Q: What surface of the target does this nanobody cover? The target is a bacterial Rieske (2Fe-2S) protein.

Target: MANGWARVAASGELPEGGRLALTIDGQRILLLRREGAPYAIENDCPHLGCTFTRGAFEGYALTCPCHDWTFDIRTGAFDLAPEIALRTYPCREQQGALWLLLPERKEHPHG

Starting nanobody: QVQLVETGGGLVQAGGSLRLSCAASGNISNIYTMGWFRQAPGKQRELVAAITVRGNPLYADSVKGRFTISRDNTKGSVYLQMNSLKPEDTAVYYCAARARGAPPSYLLYWGRGTQVTVSS

Predicted complex (target, then binder):
């Protein structure tokens, strides 16, 4: 896998319509699968910080369970206000594994 | 489909109040989030307030404490009570609604807009 990519799960851990919660470098991330493709988003609703683990997931719409804010998992955008968005992460599937492209800042930065 | 019609705009002195109304018609049972946007001359359209189907509101920082959004899901209506108006609130106000559509899209509907002018 290319530079900056990390293996985060086996493909079988994320079935169609499923989700998988991860914590990486203190960041809560949610993996989701729709139409065969994996997606990765910030697992914190910007309203009050609820996770999406128990939220409704229909099509590409992910709804916060606390106050029913709904986001598009492809872009992270809130329903009416795309400037209010969840962080998204590049996610790839190769050879039975799921990979995330982690932020440029490494856990052990130089200086 | 869904059509949105705004009413309630007009001219008002600074410090005054207006109430905007937006009526939805058509397939209103498919509507999720409704909201209000505004566009002042020379500026980009911006969100003013949004309200979820369960009535949970969101406000732009510039209007918090002065504006109140509400909705009536039975009528398919959304309202914006605008108090303590300032000249910088002058804009065309647009009703917007997000509704279910054929996957993978959400459909976004816009009203025609209503002018709000706040004089000093």

A: It covers a patch of loops and short strands where the target's acidic E58, D68 and D79 lie among hydrophobic W69, L80 and I84. The binder's CDR2 loop surrounds D68, CDR1 and CDR3 meet at D79, and the framework rests against L80. Numbering is sequential along each chain and follows no antibody scheme. All structures and changes in binding here are computed, not measured.

Q: Are T33->S, G35->Y and V53->I together expected to enhance or reduce affinity?

A: They are expected to reduce it. In the starting design, our baseline, CDR1's T33 hydrogen-bonds to target D79 and packs against L80, while G35 and CDR2's V53 graze target L80 and D68 respectively. The mutant cannot be placed reliably. Tyrosine may crowd L80, but no single mutation can be blamed.

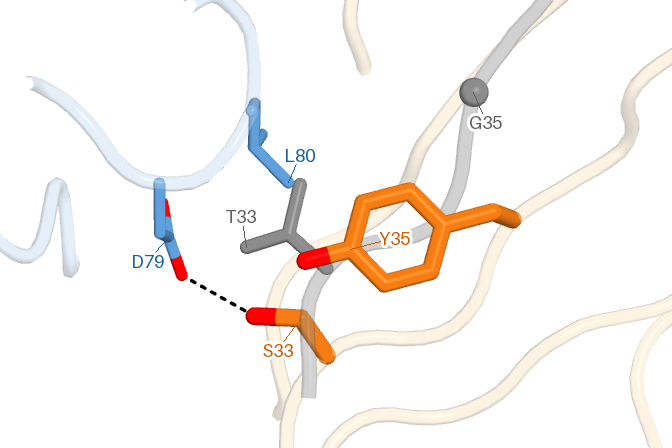
T33->S and G35->Y near target D79 and L80, with old side chains gray, new ones orange and target residues blue. Throughout, dashed lines are the polar contacts of just the one model drawn; the discussion ignores those that don't recur across predictions.

Q: If T52->D goes into the binder, is the complex more or less stable?

A: Less stable, by prediction. T52 in CDR2 hydrogen-bonds to target D68. The mutant's position is uncertain, but aspartate probably replaces a suitable hydrogen-bond donor with a charge that repels D68.

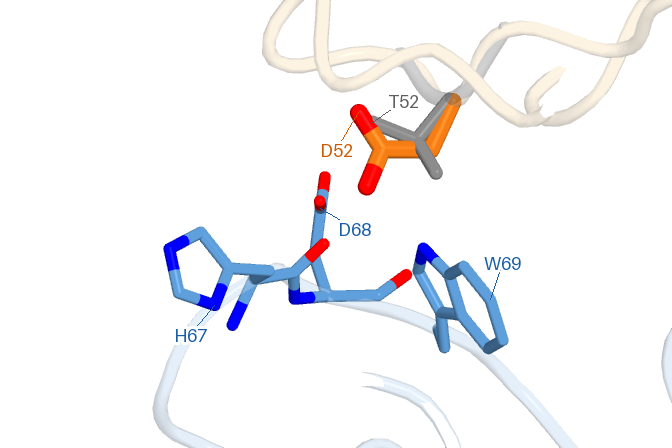
T52->D laid onto the earlier design's pose, beside target H67, D68 and W69.

Q: Does combining R54->T, R98->Y and Y106->L raise, lower or preserve binding?

A: It lowers predicted binding. R54 in CDR2 forms a salt bridge with target D68. In CDR3, R98 hydrogen-bonds to the target's D79 backbone, and Y106 lies against its A61 and T70. No dependable pose emerges, though removing two positive charges plausibly hurts on an acidic surface.

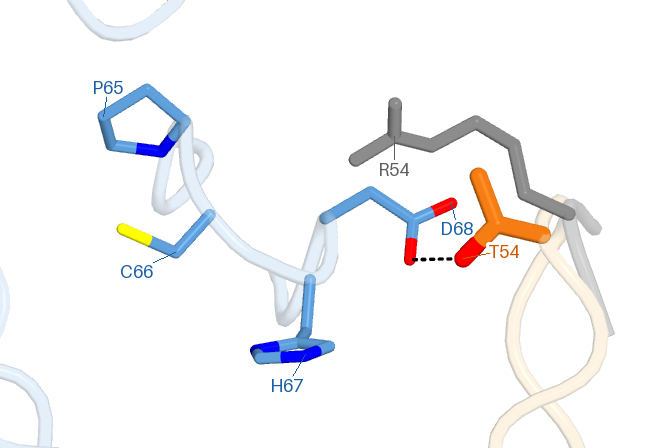
R54->T beside target P65, C66, H67 and D68.

Q: Suppose P103->G is introduced. What happens to binding?

A: Predicted binding increases greatly, and this mutant becomes the baseline. Neither residue at this CDR3 position keeps steady contact with the target, so glycine's flexibility may let the loop settle differently. Binder Y32 now meets target A61, and the backbone of binder V53 hydrogen-bonds to target D68. Meanwhile binder L58 loosens from target W69 and I84, and R100 trades its salt bridge with target E58 for simple packing.

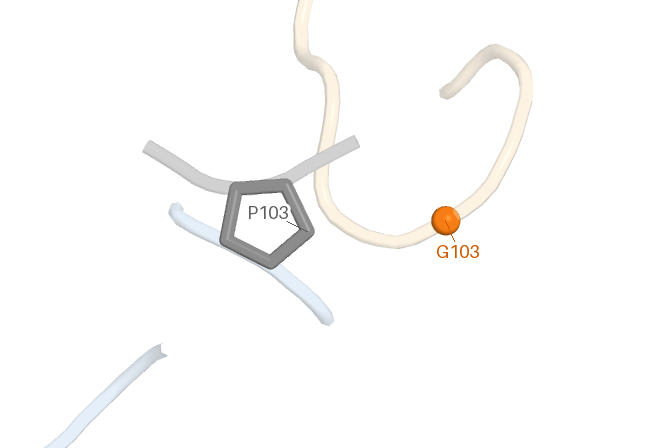
P103->G with the old binder laid onto the new pose and no target residue close enough to draw.

Q: With L58->M, S105->R and Y106->R, does the binder hold on as well as before?

A: No, it is predicted to hold on less well. In CDR2, M58 reaches target W69, F78 and I84, while in CDR3, R105 only brushes target R74. R106 forms a salt bridge with target D79 but gives up tyrosine's packing against T70 and D72. Binder Y32 and V53 also lose hydrogen bonds, and these losses may outweigh the gains.

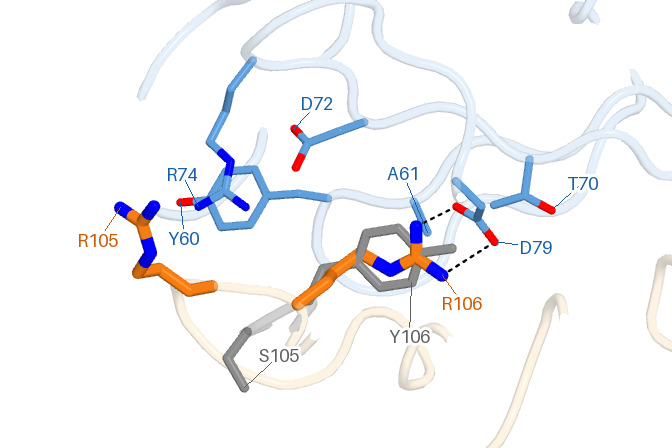
Y106->R and S105->R near target A61, T70, D72, R74 and D79.

Q: Is the P104->G mutant predicted to be the better binder?

A: No, it is predicted to be far worse, with no reliable placement. P104 in CDR3 nestles against target R34, E35, G59 and Y60, sharing a backbone hydrogen bond with Y60. Glycine removes the ring and, next to G103, may leave the loop too floppy.

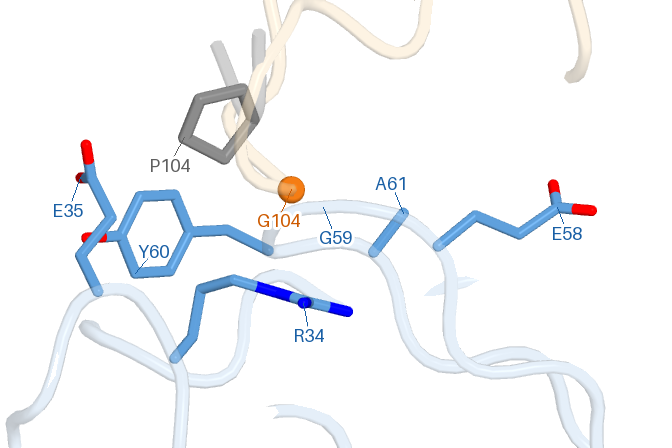
P104->G laid onto the earlier design's pose, near target R34, E35, G59 and Y60.

Q: Should G35->T, L58->V and Y106->P enhance affinity or reduce it?

A: They are expected to reduce it sharply, and the pose is unresolved. G35 and L58 touch the target only lightly, whereas Y106 covers target A61, T70, D72 and D79 and hydrogen-bonds to D79. Proline cannot supply that reach or hydroxyl, although its share of the loss is unknown.

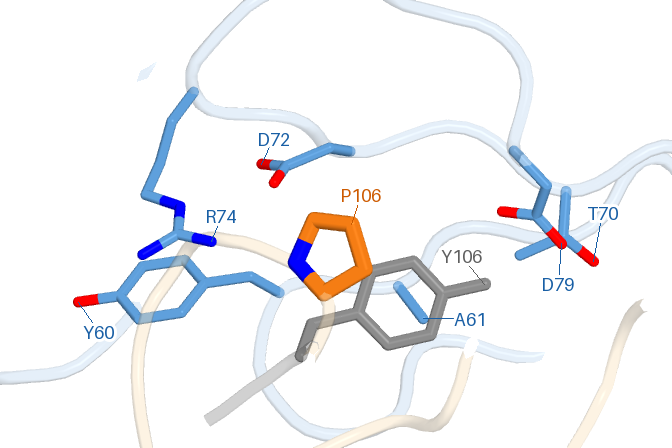
Y106->P laid onto the earlier design's pose, near target A61, T70, D72 and D79.

Q: Would T52->K, N56->K and L108->V make the complex more or less stable?

A: Much less stable, in the model. In CDR2, T52 and N56 both hydrogen-bond to target D68, and N56 also to the target's H67 backbone. CDR3's L108 just grazes target L80. The mutant has no trustworthy pose, but lysines may be too long for those close hydrogen bonds despite their complementary charge.

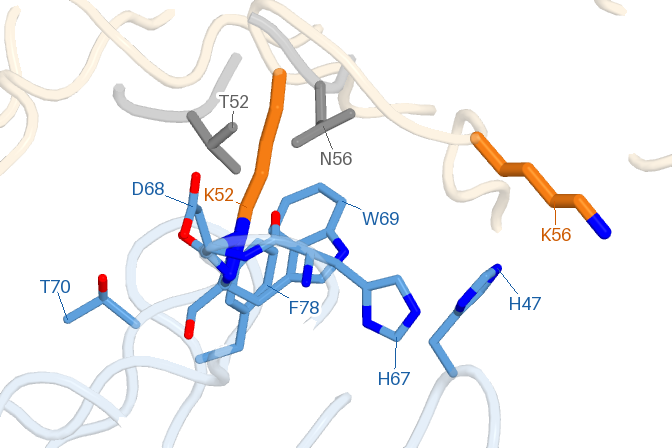
T52->K and N56->K near target H67, D68 and W69.

Q: Is binding raised, lowered or preserved by R98->V, Y106->R and L108->R?

A: It is predicted to be raised, and all three CDR3 mutations join the baseline. V98 loses arginine's hydrogen bond to the target backbone but fits against its D79 and L80. R106 exchanges tyrosine's broad packing for a salt bridge with target E58, still touching A61. R108 reaches further than leucine, hydrogen-bonding to the target's L80 backbone and lying along L80 and P82. Binder F37, L47 and A50 gain packing as Y32 loses it. The credit belongs to the set.

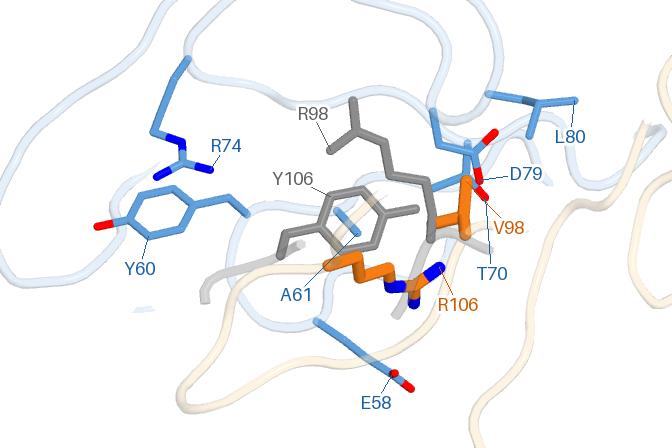
Y106->R and R98->V near target E58, A61, D79 and L80.

Q: Are G35->A, A96->S and S105->R predicted to make a better binder?

A: No, the prediction is far worse, without a settled pose. G35 and CDR3's A96 sit at the edge of target L80, and S105 has no steady partner. These sparse contacts explain little, though added bulk or polarity beside that leucine may be unwelcome.

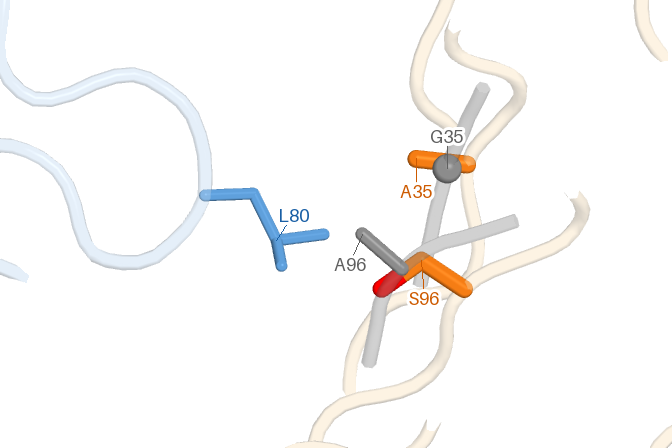
G35->A and A96->S beside target L80.

Q: Is Y32->H expected to be affinity-enhancing or affinity-reducing?

A: It is expected to be reducing. Y32 in CDR1 only skims target D79, and histidine similarly skims T70 and D79. However, binder R106 loses its salt bridge with target E58, suggesting an indirect cost.

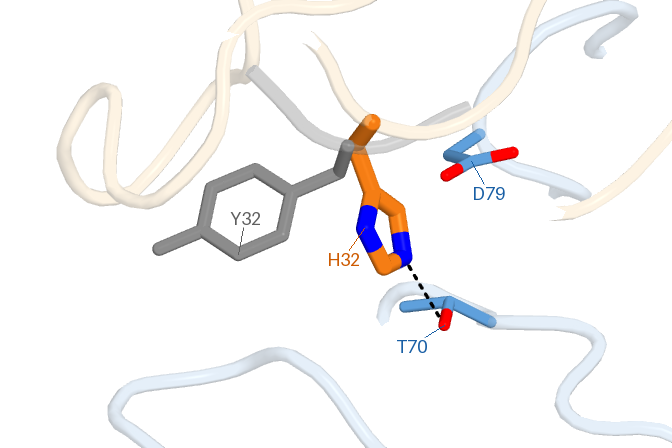
Y32->H near target T70 and D79.

Q: With M34->F, T52->L and R108->Y, would the complex be more or less stable?

A: It is computed to be far less stable, and its arrangement is uncertain. CDR1's M34 hardly reaches target L80. Leucine cannot reproduce T52's hydrogen bond to target D68, and tyrosine may miss the one R108 makes to the target's L80 backbone. Either loss could contribute.

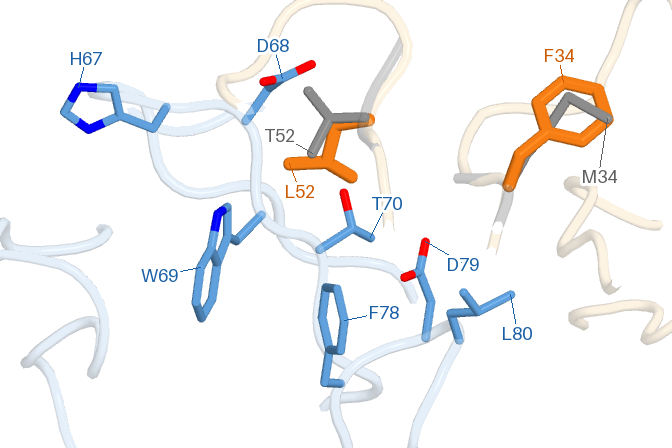
T52->L and M34->F laid onto the earlier design's pose, near target D68, W69 and L80.

Q: Do R54->S, P104->S and R106->N raise, lower or preserve binding?

A: They lower it, by prediction. S54 still hydrogen-bonds to target D68 but lacks arginine's salt bridge and its bonds to the target backbone at P65 and C66. N106 loses the salt bridge with target E58. Position 104 only brushes target G59 before and after, so the arginines seem the likelier cause.

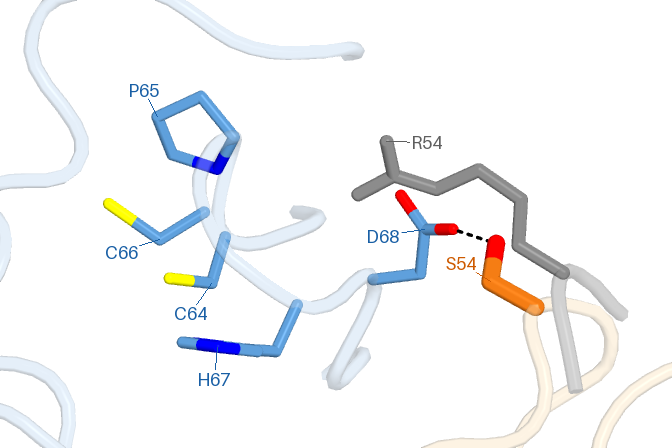
R54->S beside target P65, C66 and D68.

Q: What happens to binding if T33->P, R54->L and R108->V go in?

A: Predicted binding decreases steeply, and no convincing complex forms in the model. The original side chains hydrogen-bond to the target: T33 to D79, R54 to the P65 and C66 backbone, and R108 to the L80 backbone. None of the nonpolar replacements can do that, which probably accounts for the loss.

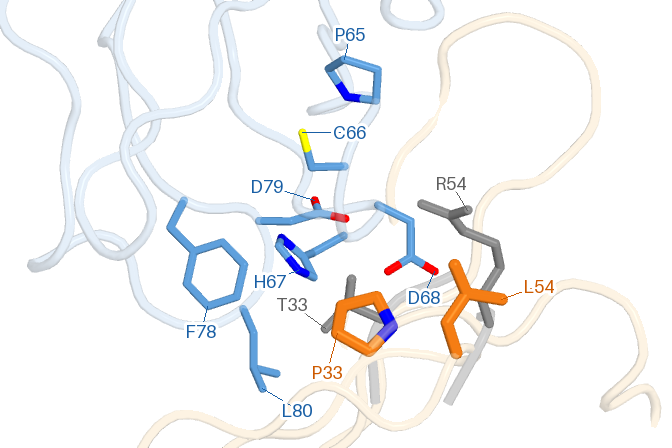
R54->L and T33->P near target P65, C66, D68, D79 and L80.

Q: Does a mutant carrying G35->T, L58->S and R108->Y grip the target as well?

A: No, its predicted grip is far weaker and its placement unclear. Serine would likely forfeit L58's hydrophobic contact with target W69 and I84. The other two mutations both alter the surroundings of target L80, so the causes cannot be separated.

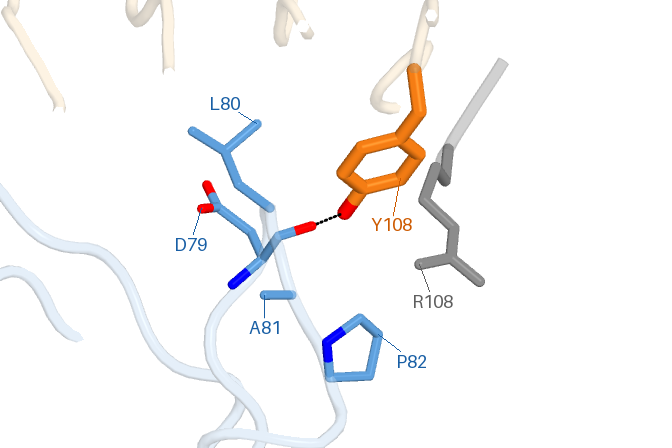
R108->Y beside target D79, L80, A81 and P82.

Q: Is L58->M alone predicted to give the better binder?

A: No, it is predicted to be comparable, and the baseline keeps leucine. Methionine preserves the packing against target W69 and I84 and adds F78. Either side chain seems to suit this hydrophobic patch, and an extra contact need not bring a benefit.

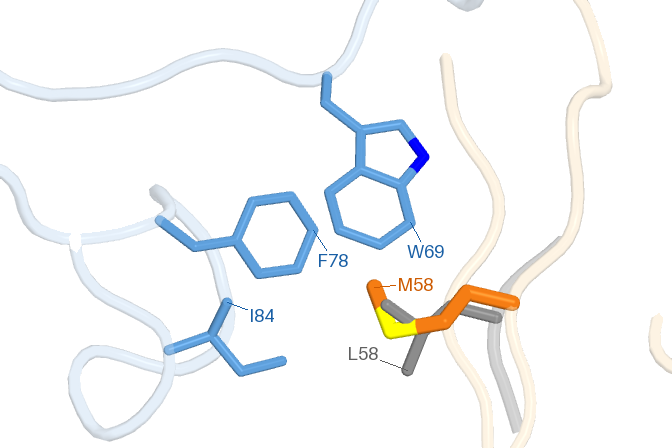
L58->M against target W69, F78 and I84.

Q: Would R106->Q be expected to enhance or reduce affinity?

A: The expected effect is a reduction. Arginine pairs with target E58 and rests on A61, while glutamine only grazes target A61, T70 and D79. As a lone mutation, this suggests that arginine's charge and reach matter in this baseline.

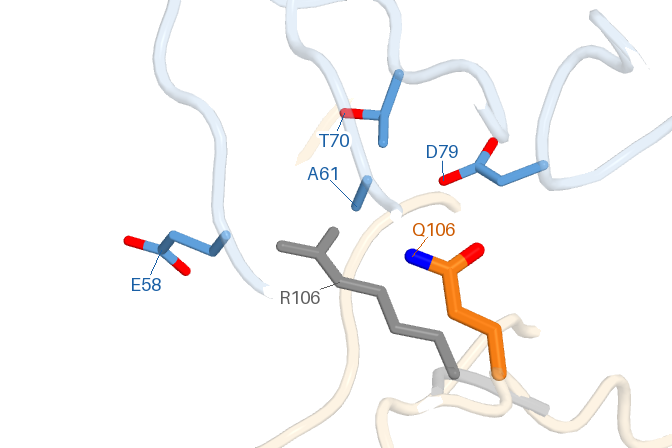
R106->Q near target E58, A61, T70 and D79.

Q: If the binder takes on M34->R, G35->A and R100->L, does the complex gain or lose stability?

A: It loses a great deal of predicted stability, leaving no clear pose. Leucine cannot keep the salt bridge between CDR3's R100 and target E58. M34 and G35 scarcely touch target L80, but position 34 usually faces a nanobody's core, where arginine could disturb the fold.

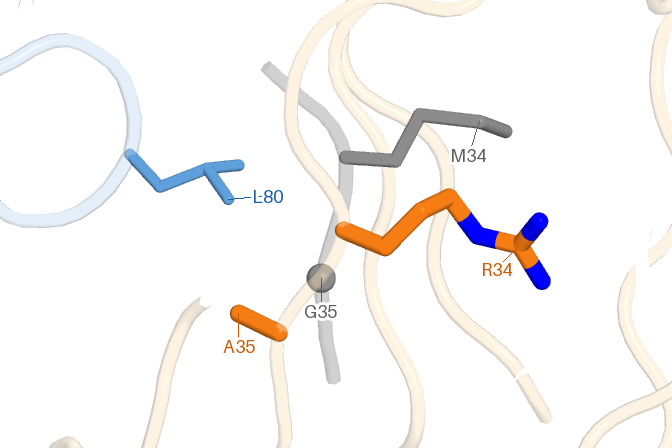
G35->A and M34->R near target L80.

Q: Is binding raised, lowered or preserved with T33->S, N56->T and L58->F?

A: It is predicted to be greatly lowered. S33 keeps the hydrogen bond to target D79 but loses contact with L80. T56 still bonds to the target's H67 backbone but no longer to D68. F58 meets target W69 and I84 as leucine does, while binder R106 loses its salt bridge with target E58. Modest losses may add up.

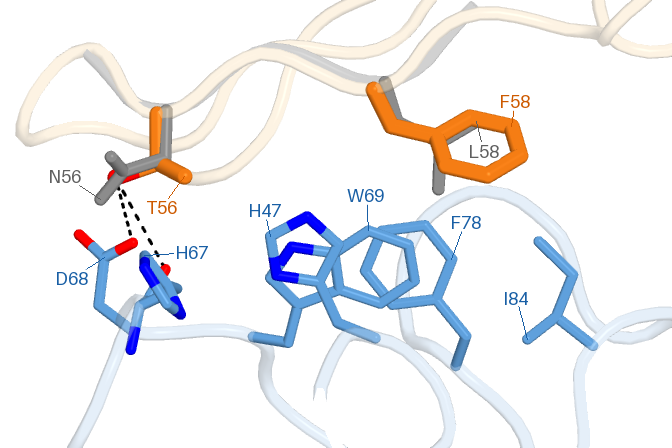
N56->T and L58->F near target H67, D68, W69 and I84.

Q: Which design comes out best overall?

A: The baseline carrying P103->G, R98->V, Y106->R and L108->R. It is predicted to bind far better than the start, with moderate confidence in the modelled interface.

Final nanobody: QVQLVETGGGLVQAGGSLRLSCAASGNISNIYTMGWFRQAPGKQRELVAAITVRGNPLYADSVKGRFTISRDNTKGSVYLQMNSLKPEDTAVYYCAAVARGAGPSRLRYWGRGTQVTVSS

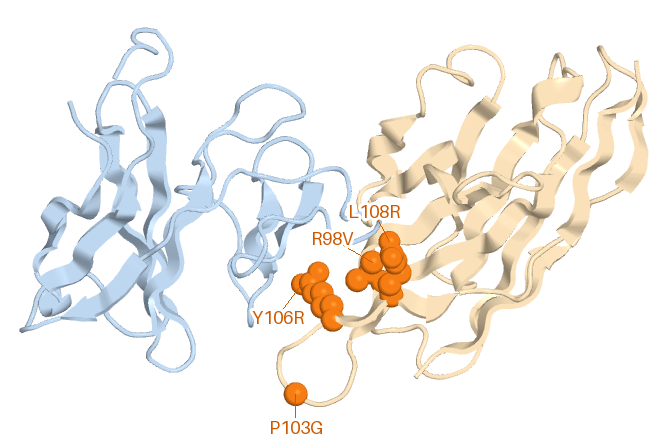
The whole final complex, with the target pale blue, the binder pale orange and side chains that differ from the start as orange spheres.

Q: What does this target want from a binder?

A: The predictions favor well-placed hydrogen-bond donors and positive charges around its acidic residues. Target D68 takes the short, polar T52 and N56 together with the long R54, target D79 takes T33, and target E58 pairs with R100 and R106. Context matters, since R106 appears in both a losing and a winning combination.

They also favor hydrophobic cover: binder F37 and V98 around target L80, R108 reaching that residue's backbone, and leucine or methionine at binder position 58 against target W69 and I84. In CDR3, glycine is favored at 103 but not at 104 beside it.

They argue against an acid at binder position 52, histidine at 32 and glutamine at 106. With less certainty, because the mutations come in groups, they also discourage enlarging G35, putting lysines at 52 and 56, and giving up R54 or R108.